Interviewer: What is the target, and where does the binder sit on it?

Designer: It is an ESAT-6-like protein from Micromonosporaceae. The site is a largely helical surface of aliphatic and aromatic side chains, with polar and charged ones among them. All structures and binding effects discussed here are computed, not measured.

Interviewer: The target sequence, possibly one domain of the protein, is MEHGVLVVNFAALQQASADIQRALNTLESQLGQLERDAAPLVATWSGEAQQAYEQRQARWRNASQDLQAMLRDIKVAVDESAADYLDTEKKNVGLFQ

The starting design, a 92-residue minibinder, is MSESDFEVVKRILRKHIRSLKKSKGLSFANKAILLVMFIDLFGGFMRAEQLEELKEIVEEELKDFPELAEEIKKILEKLIKEKKKEEKKKKQ

Here is the predicted structure of the unmutated complex.
């Protein structure tokens, strides 16, 4: 029962992998940009306010790293699915030569 | 937060929203998450009046993205409610 629902389009898998890679690249870049933009402002704050900000920022950086790890895992799974799909298609073509 | 600090934070916010509006797919989703982070990170240092102004900015800037705007509005309304309670206790 090979169906459009079960047979994931190879091009769609490649596009999904590329989208995930762009998301990984931009997540770190955008987080870094926000941190860099905020740094001169935070540097003028009292020690207590600066420390509170840094604790919150550290929690968010850890959450970002967890999200990046999740995106990498998903990308690996998508790439493996694309490879399996291509390998299956090669075997099918060989059977009907 | 001081008015000069708040002006800086508003500029950073608008810059991030401008970048988010140019994005699609997972890149947009990530920048939306970072917008939530931004609100959480700085909102605790703002007065209720400043948070109200931030809510107006978000509603204006994200008018073409109503689902995201509503999500950010809910976060800001919660912060505003908490800050108004704190400000009343300090005045007593």
């Amino acid at each position: 029962m090979e169906h459009g629902v079960l047979v994931v389009n190879f091009a769609a898998l490649q596009q999904a992998s590329a989208d995930i890679q762009r998301a990984l690249n931009t997540l770190e870049s955008q987080l870094g940009q926000l941190e860099r933009d905020a740094a001169p402002l935070v540097a003028t704050w009292s020690g207590e306010a600066q420390q509170a900000y840094e604790q919150r920022q550290a929690r968010w950086r850890n959450a970002s790293q967890d999200l990046q790890a999740m995106l990498r895992d998903i990308k690996v799974a998508v790439d493996e699915s694309a490879a399996d799909y291509l390998d299956t298609e090669k075997k099918n073509v060989g059977l009907f030569q | 937060m001081s008015e000069s600090d708040f002006e800086v934070v508003k500029r950073i916010l608008r810059k991030h929203i401008r970048s988010l509006k140019k994005s699609k797919g997972l890149s947009f989703a990530n920048k939306a998450i970072l917008l939530v982070m931004f609100i959480d990170l700085f909102g605790g240092f703002m007065r209720a009046e400043q948070l109200e102004e931030l809510k107006e900015i978000v509603e204006e800037e994200l008018k073409d993205f109503p689902e995201l705007a509503e999500e950010i509005k809910k976060i800001l309304e919660k912060l505003i409610k908490e800050k108004k309670k704190e400000e009343k206790k300090k005045k007593q």

How do they meet?

Designer: The binder's first helix lies along target L34, D37 and L41. Its second runs from target I20 and A23, past W60, to W45 and Y53. Each variant is built on and compared with the reference, the best design so far.

Interviewer: What does G to P at position 44 of the binder do?

Designer: Computed binding goes up, and this becomes the reference. The glycine has no steady contact, while proline packs against target R56. Its ring may help by adding surface or by stiffening the backbone.

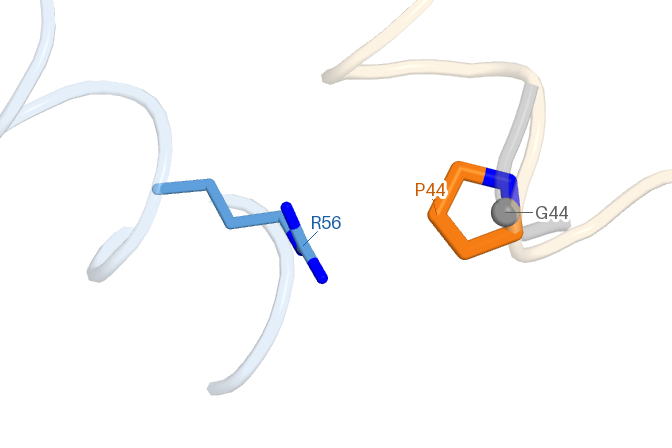
G to P at position 44 beside target R56, with the old side chain gray, the new one orange and target residues blue. Each close-up shows one of several predicted models, with close polar atoms joined by dashes; the description keeps to bonds found in a majority of the models.

Interviewer: What about D to W at position 5, D to L at 40 and F to I at 45?

Designer: The variant ranks far lower, with no reliable placement on the target. In the reference, binder D5 hydrogen-bonds to target W45, D40 forms a salt bridge with target R56, and F45 nestles among target W45, A49, A52 and Y53. All are replaced at once, so the blame can't be divided.

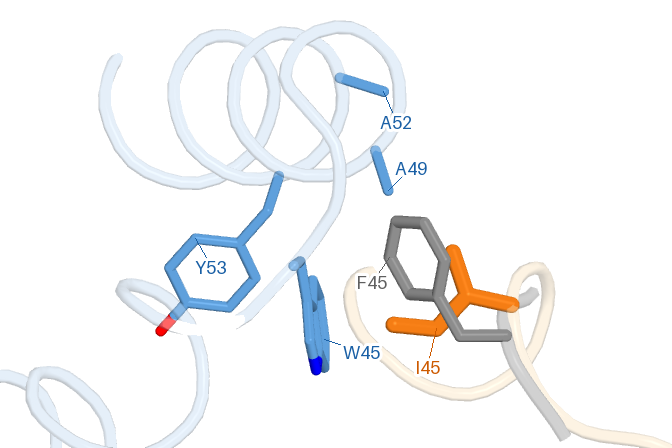
F to I at position 45, overlaid on the reference pose, with target W45, A49, A52 and Y53.

Interviewer: And V to R at position 9, D to W at 40 and L to S at 41?

Designer: These are expected to reduce affinity greatly, and the binding mode is again uncertain. Binder V9 only grazes the target, but D40 and L41 both engage target R56 and W60. Bulk at 40 or lost hydrophobic surface at 41 could each be responsible.

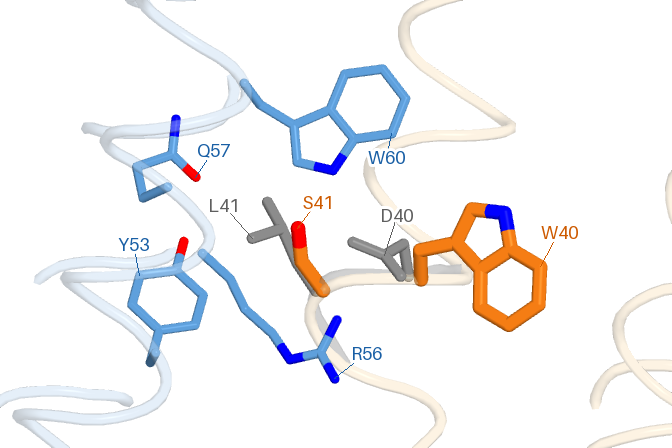
L to S at position 41 and D to W at 40, overlaid on the reference pose, with target Y53, R56, Q57 and W60.

Interviewer: How does L to I at position 41 compare?

Designer: It ranks about the same, so the reference keeps leucine. Both side chains pack against target Y53, R56, Q57 and W60. The spot seems to accept a different branching pattern when size and hydrophobicity are preserved.

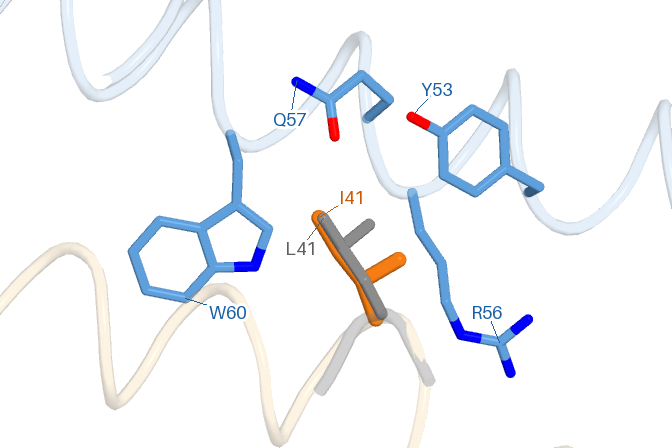
L to I at position 41, with target Y53, R56, Q57 and W60.

Interviewer: What happens with N to V at position 30?

Designer: This ranks higher and is carried forward. In the second helix, asparagine rests on target L27, whereas valine also reaches A23 and T26. Binder L26 and K31 gain contacts with target D19 and T26, respectively. A small hydrophobic group probably suits this mostly nonpolar patch better than an amide, which is costly to strip of water.

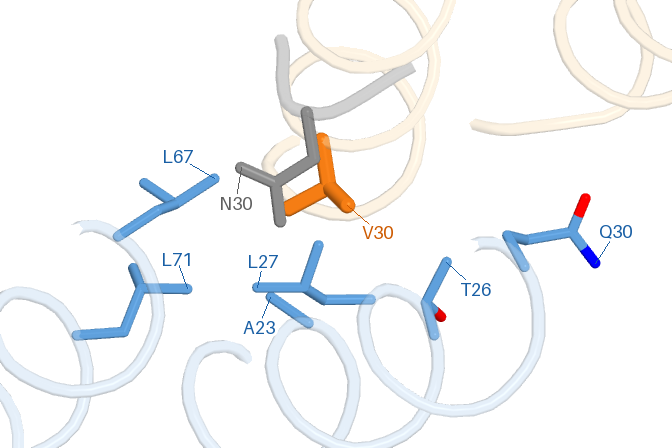
N to V at position 30, with target A23, T26, L27, Q30, L67 and L71.

Interviewer: Take K to R at position 15, F to Y at 38 and D to L at 40.

Designer: Computed binding drops sharply. Arginine keeps the salt bridge to target D37, and tyrosine still touches target L34. Leucine keeps the backbone hydrogen bond to target R56 and meets W60, but cannot form the salt bridge. Binder L26, V30 and K31 also lose some packing. The missing charge or the added hydroxyl might matter, but neither is tested alone.

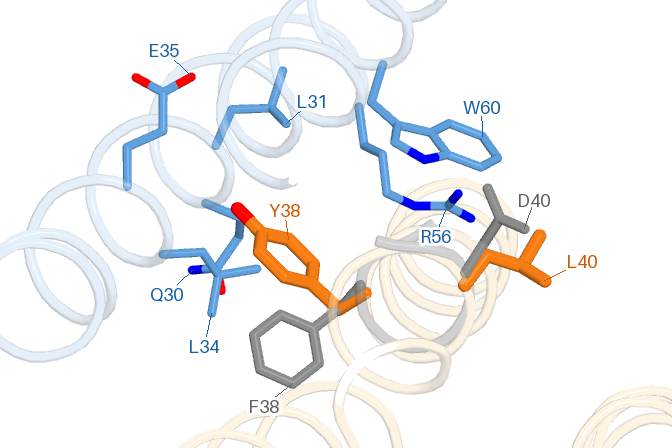
D to L at position 40 and F to Y at 38, with target Q30, L31, L34, E35, R56 and W60.

Interviewer: What comes of H to R at position 16?

Designer: Predicted affinity is essentially unchanged, and histidine stays. Arginine retains the packing on target L34 and adds hydrogen bonds to target Q30, including its backbone. Meanwhile binder K15 loses its salt bridge to target D37, and L26 and K31 lose some packing, so gains and losses may cancel.

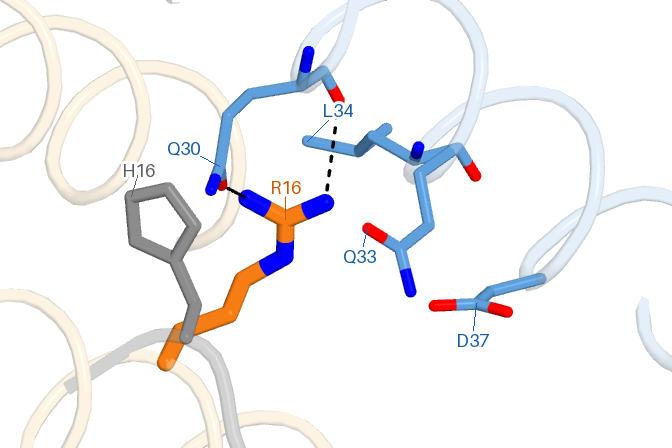
H to R at position 16, with target Q30, Q33, L34 and D37.

Interviewer: And L to R at position 41?

Designer: That variant ranks far lower. Arginine keeps target Y53 and Q57 but leaves R56 and W60, reaching target L34 and forming a salt bridge with E35. Further along, binder L26 slips from target D19, I20 and A23 to T26. The charge seems to unsettle the fit, and new contacts, including some with target Q30, don't make up for it.

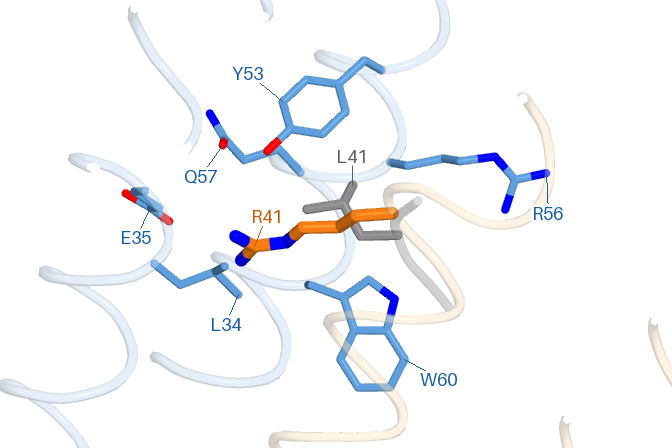
L to R at position 41, with target L34, E35, Y53, R56, Q57 and W60.

Interviewer: What about I to T at position 33, P to G at 44 and L to A at 79?

Designer: Together they are expected to enhance affinity, and all three enter the reference. Threonine touches target L67 as isoleucine does, the restored glycine only brushes target R56, and position 79, in the fourth helix, has no steady contact either way. Binder K15, M37 and F38 gain packing on target Q33, A63 and W60, respectively, while D40 loses its salt bridge and L41 loses target Q57. The helix may settle differently, but no single substitution can be credited.

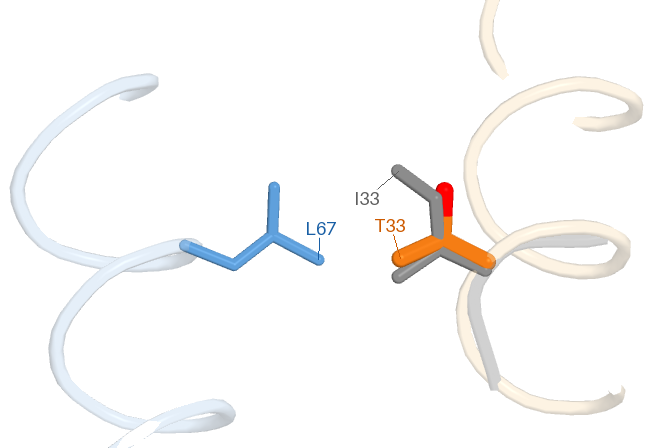
I to T at position 33, with target L67.

Interviewer: How does L to M at position 34 fare?

Designer: Computed binding goes down steeply. Methionine keeps target L27, Q30 and L31 but trades target L34 for W60. Binder I12, K15 and M37 each lose some packing too. Since both residues are hydrophobic, shape is the likely issue: branched leucine may fill this spot better than a longer, flexible chain.

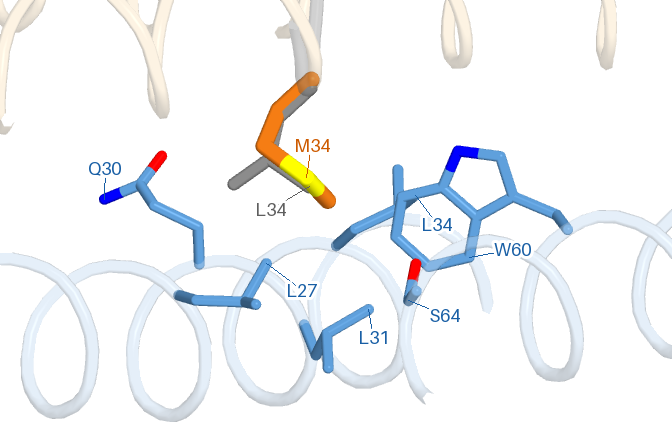
L to M at position 34, with target L27, Q30, L31, L34, W60 and S64.

Interviewer: Consider D to Q at position 5, T to Y at 33 and F to V at 45.

Designer: The combination ranks much lower. Glutamine adds a hydrogen bond to target T44, and tyrosine adds packing on target L27 and W60 and hydrogen bonds to S64. Valine, however, keeps target W45 and picks up A49 while losing A52, Y53 and R56. Binder M1, I12 and K15 also lose contacts. Losing the ring at 45 is a plausible cause, though crowding at 33 could contribute.

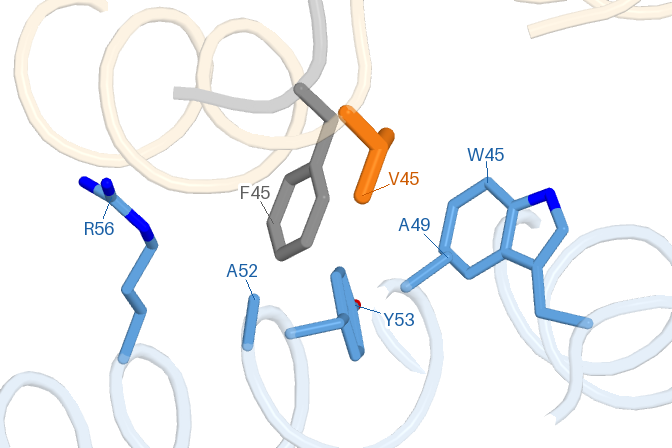
F to V at position 45, with target W45, A49, A52, Y53 and R56.

Interviewer: What of V to R at position 8, K to Q at 15 and F to L at 42?

Designer: A large reduction in affinity is predicted. Arginine still rests on target L41, but glutamine gives up target Q33 and the salt bridge to D37. Binder F42 spans target A38, L41, V42, W45 and Y53, of which leucine keeps only Y53. That hollow may be left underfilled, although the effect can't be separated from the other changes.

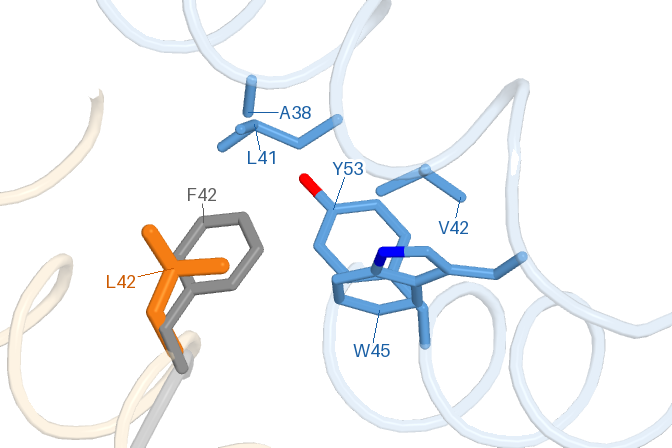
F to L at position 42, with target A38, L41, V42, W45 and Y53.

Interviewer: And F to D at position 45?

Designer: It ranks far lower, and no trustworthy complex emerges. Phenylalanine lies against target W45, A52, Y53 and R56. Aspartate removes the ring and brings a charge beside aromatic side chains. With this substitution made alone, the result supports a need for nonpolar bulk here.

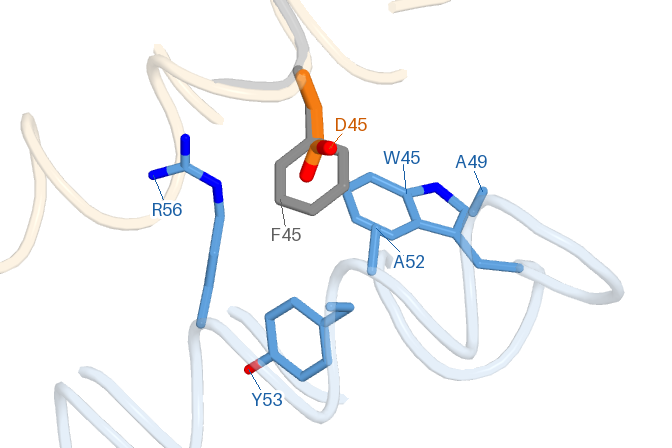
F to D at position 45, overlaid on the reference pose, with target W45, A49, A52, Y53 and R56.

Interviewer: What does L to G at position 26 do?

Designer: Computed binding goes down. Leucine covers target I20 and A23, while glycine hardly reaches A23. The cost probably comes from uncovering that hydrophobic patch, and glycine may also loosen this end of the second helix.

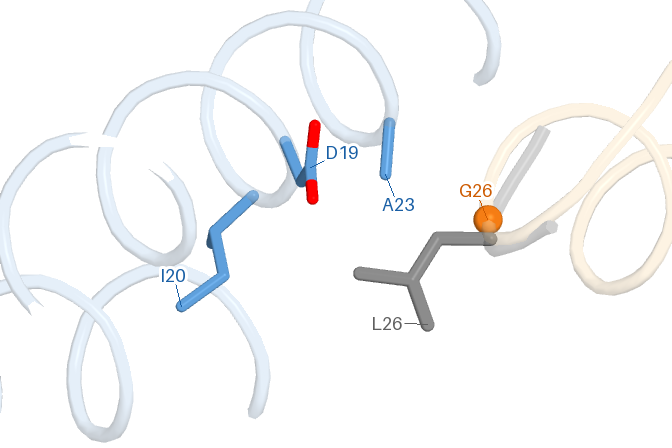
L to G at position 26, with target D19, I20 and A23.

Interviewer: How about L to D at position 26, F to A at 38 and F to A at 42?

Designer: This variant falls far down the ranking, and its position on the target is unresolved. Besides putting a charge where L26 meets target I20, it removes the binder's F38 ring from target L34 and W60 and its F42 ring from the hollow by target W45. Their combined loss probably leaves too little hydrophobic surface.

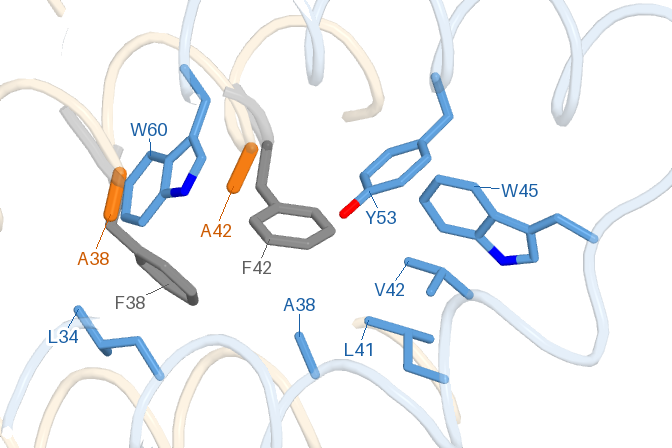
F to A at positions 42 and 38, overlaid on the reference pose, with target L34, A38, L41, V42, W45, Y53 and W60.

Interviewer: And V to E at position 9, L to I at 26 and L to H at 41?

Designer: Expected affinity is greatly reduced, with no dependable model of the complex. Histidine puts a polar ring where leucine meets target Y53, R56 and W60. Trouble there would fit the arginine result, but the new charge at 9 and the altered branching at 26 remain possible causes.

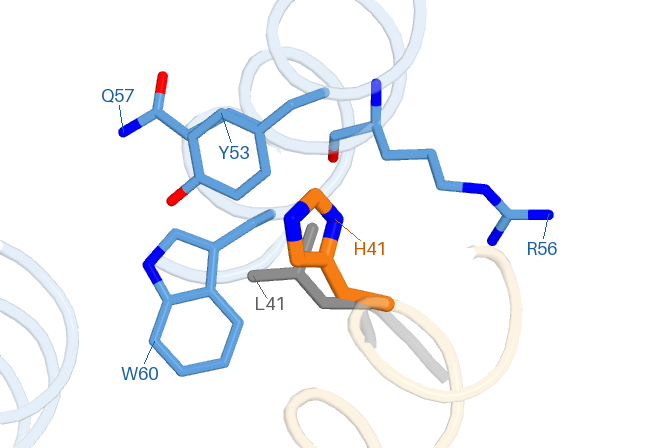
L to H at position 41, overlaid on the reference pose, with target Y53, R56, Q57 and W60.

Interviewer: What is the effect of M to D at position 37?

Designer: Computed binding falls a long way. Methionine stretches across target W60, A63 and S64, whereas aspartate touches only W60. It lacks the reach, and its carboxylate probably sits poorly against the tryptophan ring.

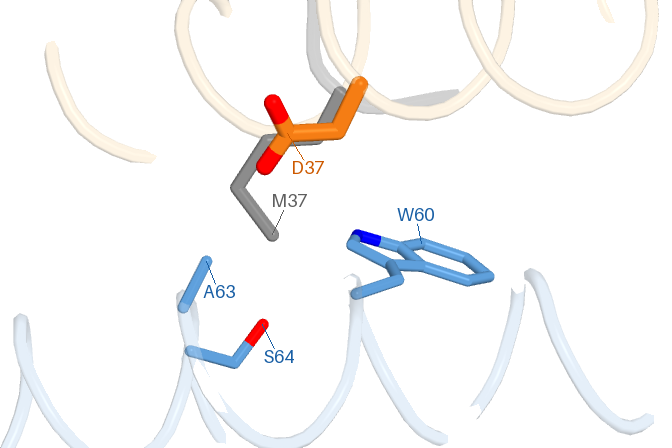
M to D at position 37, with target W60, A63 and S64.

Interviewer: And M to S at position 37?

Designer: It ranks lower, though the drop is smaller than with aspartate. Serine likewise keeps only target W60, and binder F38 and K15 lose target W60 and Q33, respectively. The comparison suggests that shortening this side chain carries one cost and a negative charge adds another.

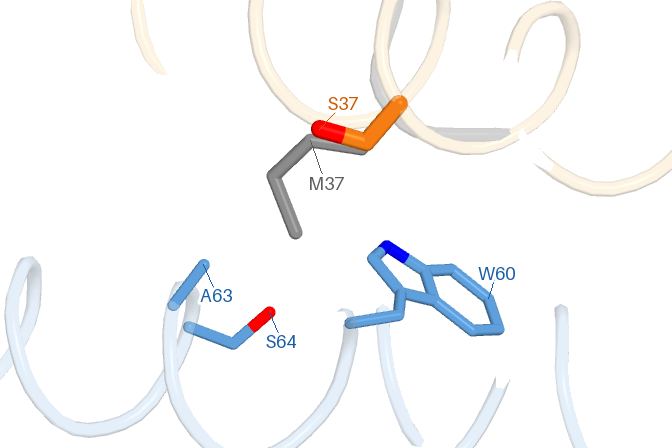
M to S at position 37, with target W60, A63 and S64.

Interviewer: What about E to K at position 82?

Designer: The ranking holds about level, so the reference stays. Neither residue makes steady contact from the fourth helix, which probably explains why reversing the charge matters so little.

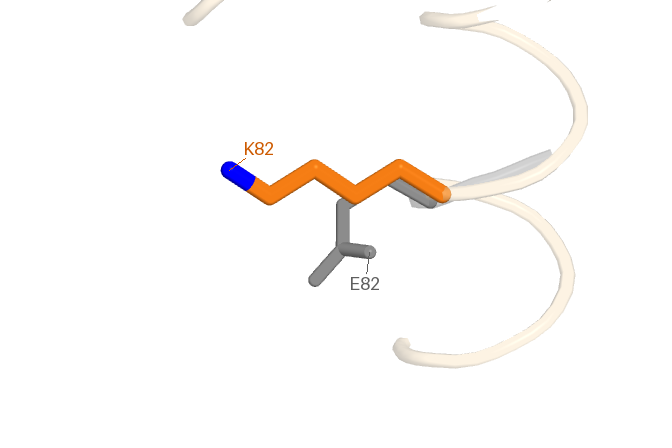
E to K at position 82, with no target residue near enough to draw.

Interviewer: Which design is best overall?

Designer: The one with N to V at position 30, I to T at 33 and L to A at 79, with position 44 back at glycine. It ranks far higher than the start, and its interface is predicted with confidence.

Its sequence is MSESDFEVVKRILRKHIRSLKKSKGLSFAVKATLLVMFIDLFGGFMRAEQLEELKEIVEEELKDFPELAEEIKKILEKAIKEKKKEEKKKKQ

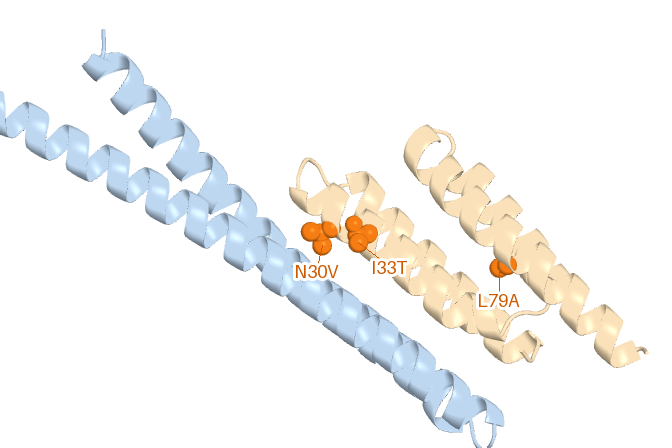
The whole final complex, with the target pale blue, the binder pale orange and side chains that differ from the start as orange spheres.

Interviewer: So what does this target want from a binder?

Designer: The predictions favor a well-fitted hydrophobic face on the second helix. That means leucine at 26 over target I20 and A23, valine at 30 against target L27, and leucine rather than methionine at 34. Position 37 does best with methionine's reach across target W60, 41 with leucine or isoleucine, and 45 with phenylalanine against target W45 and Y53. Binder F38 and F42 also look worth keeping, though they are only changed in combinations.

The first helix adds packing and polar links, from binder D5 to target W45 and from K15 to target D37, whose separate contributions are unknown. The predictions argue against charges at 37, 41 and 45, against shrinking 26 or 37, and against trading close nonpolar packing for extra hydrogen bonds or salt bridges.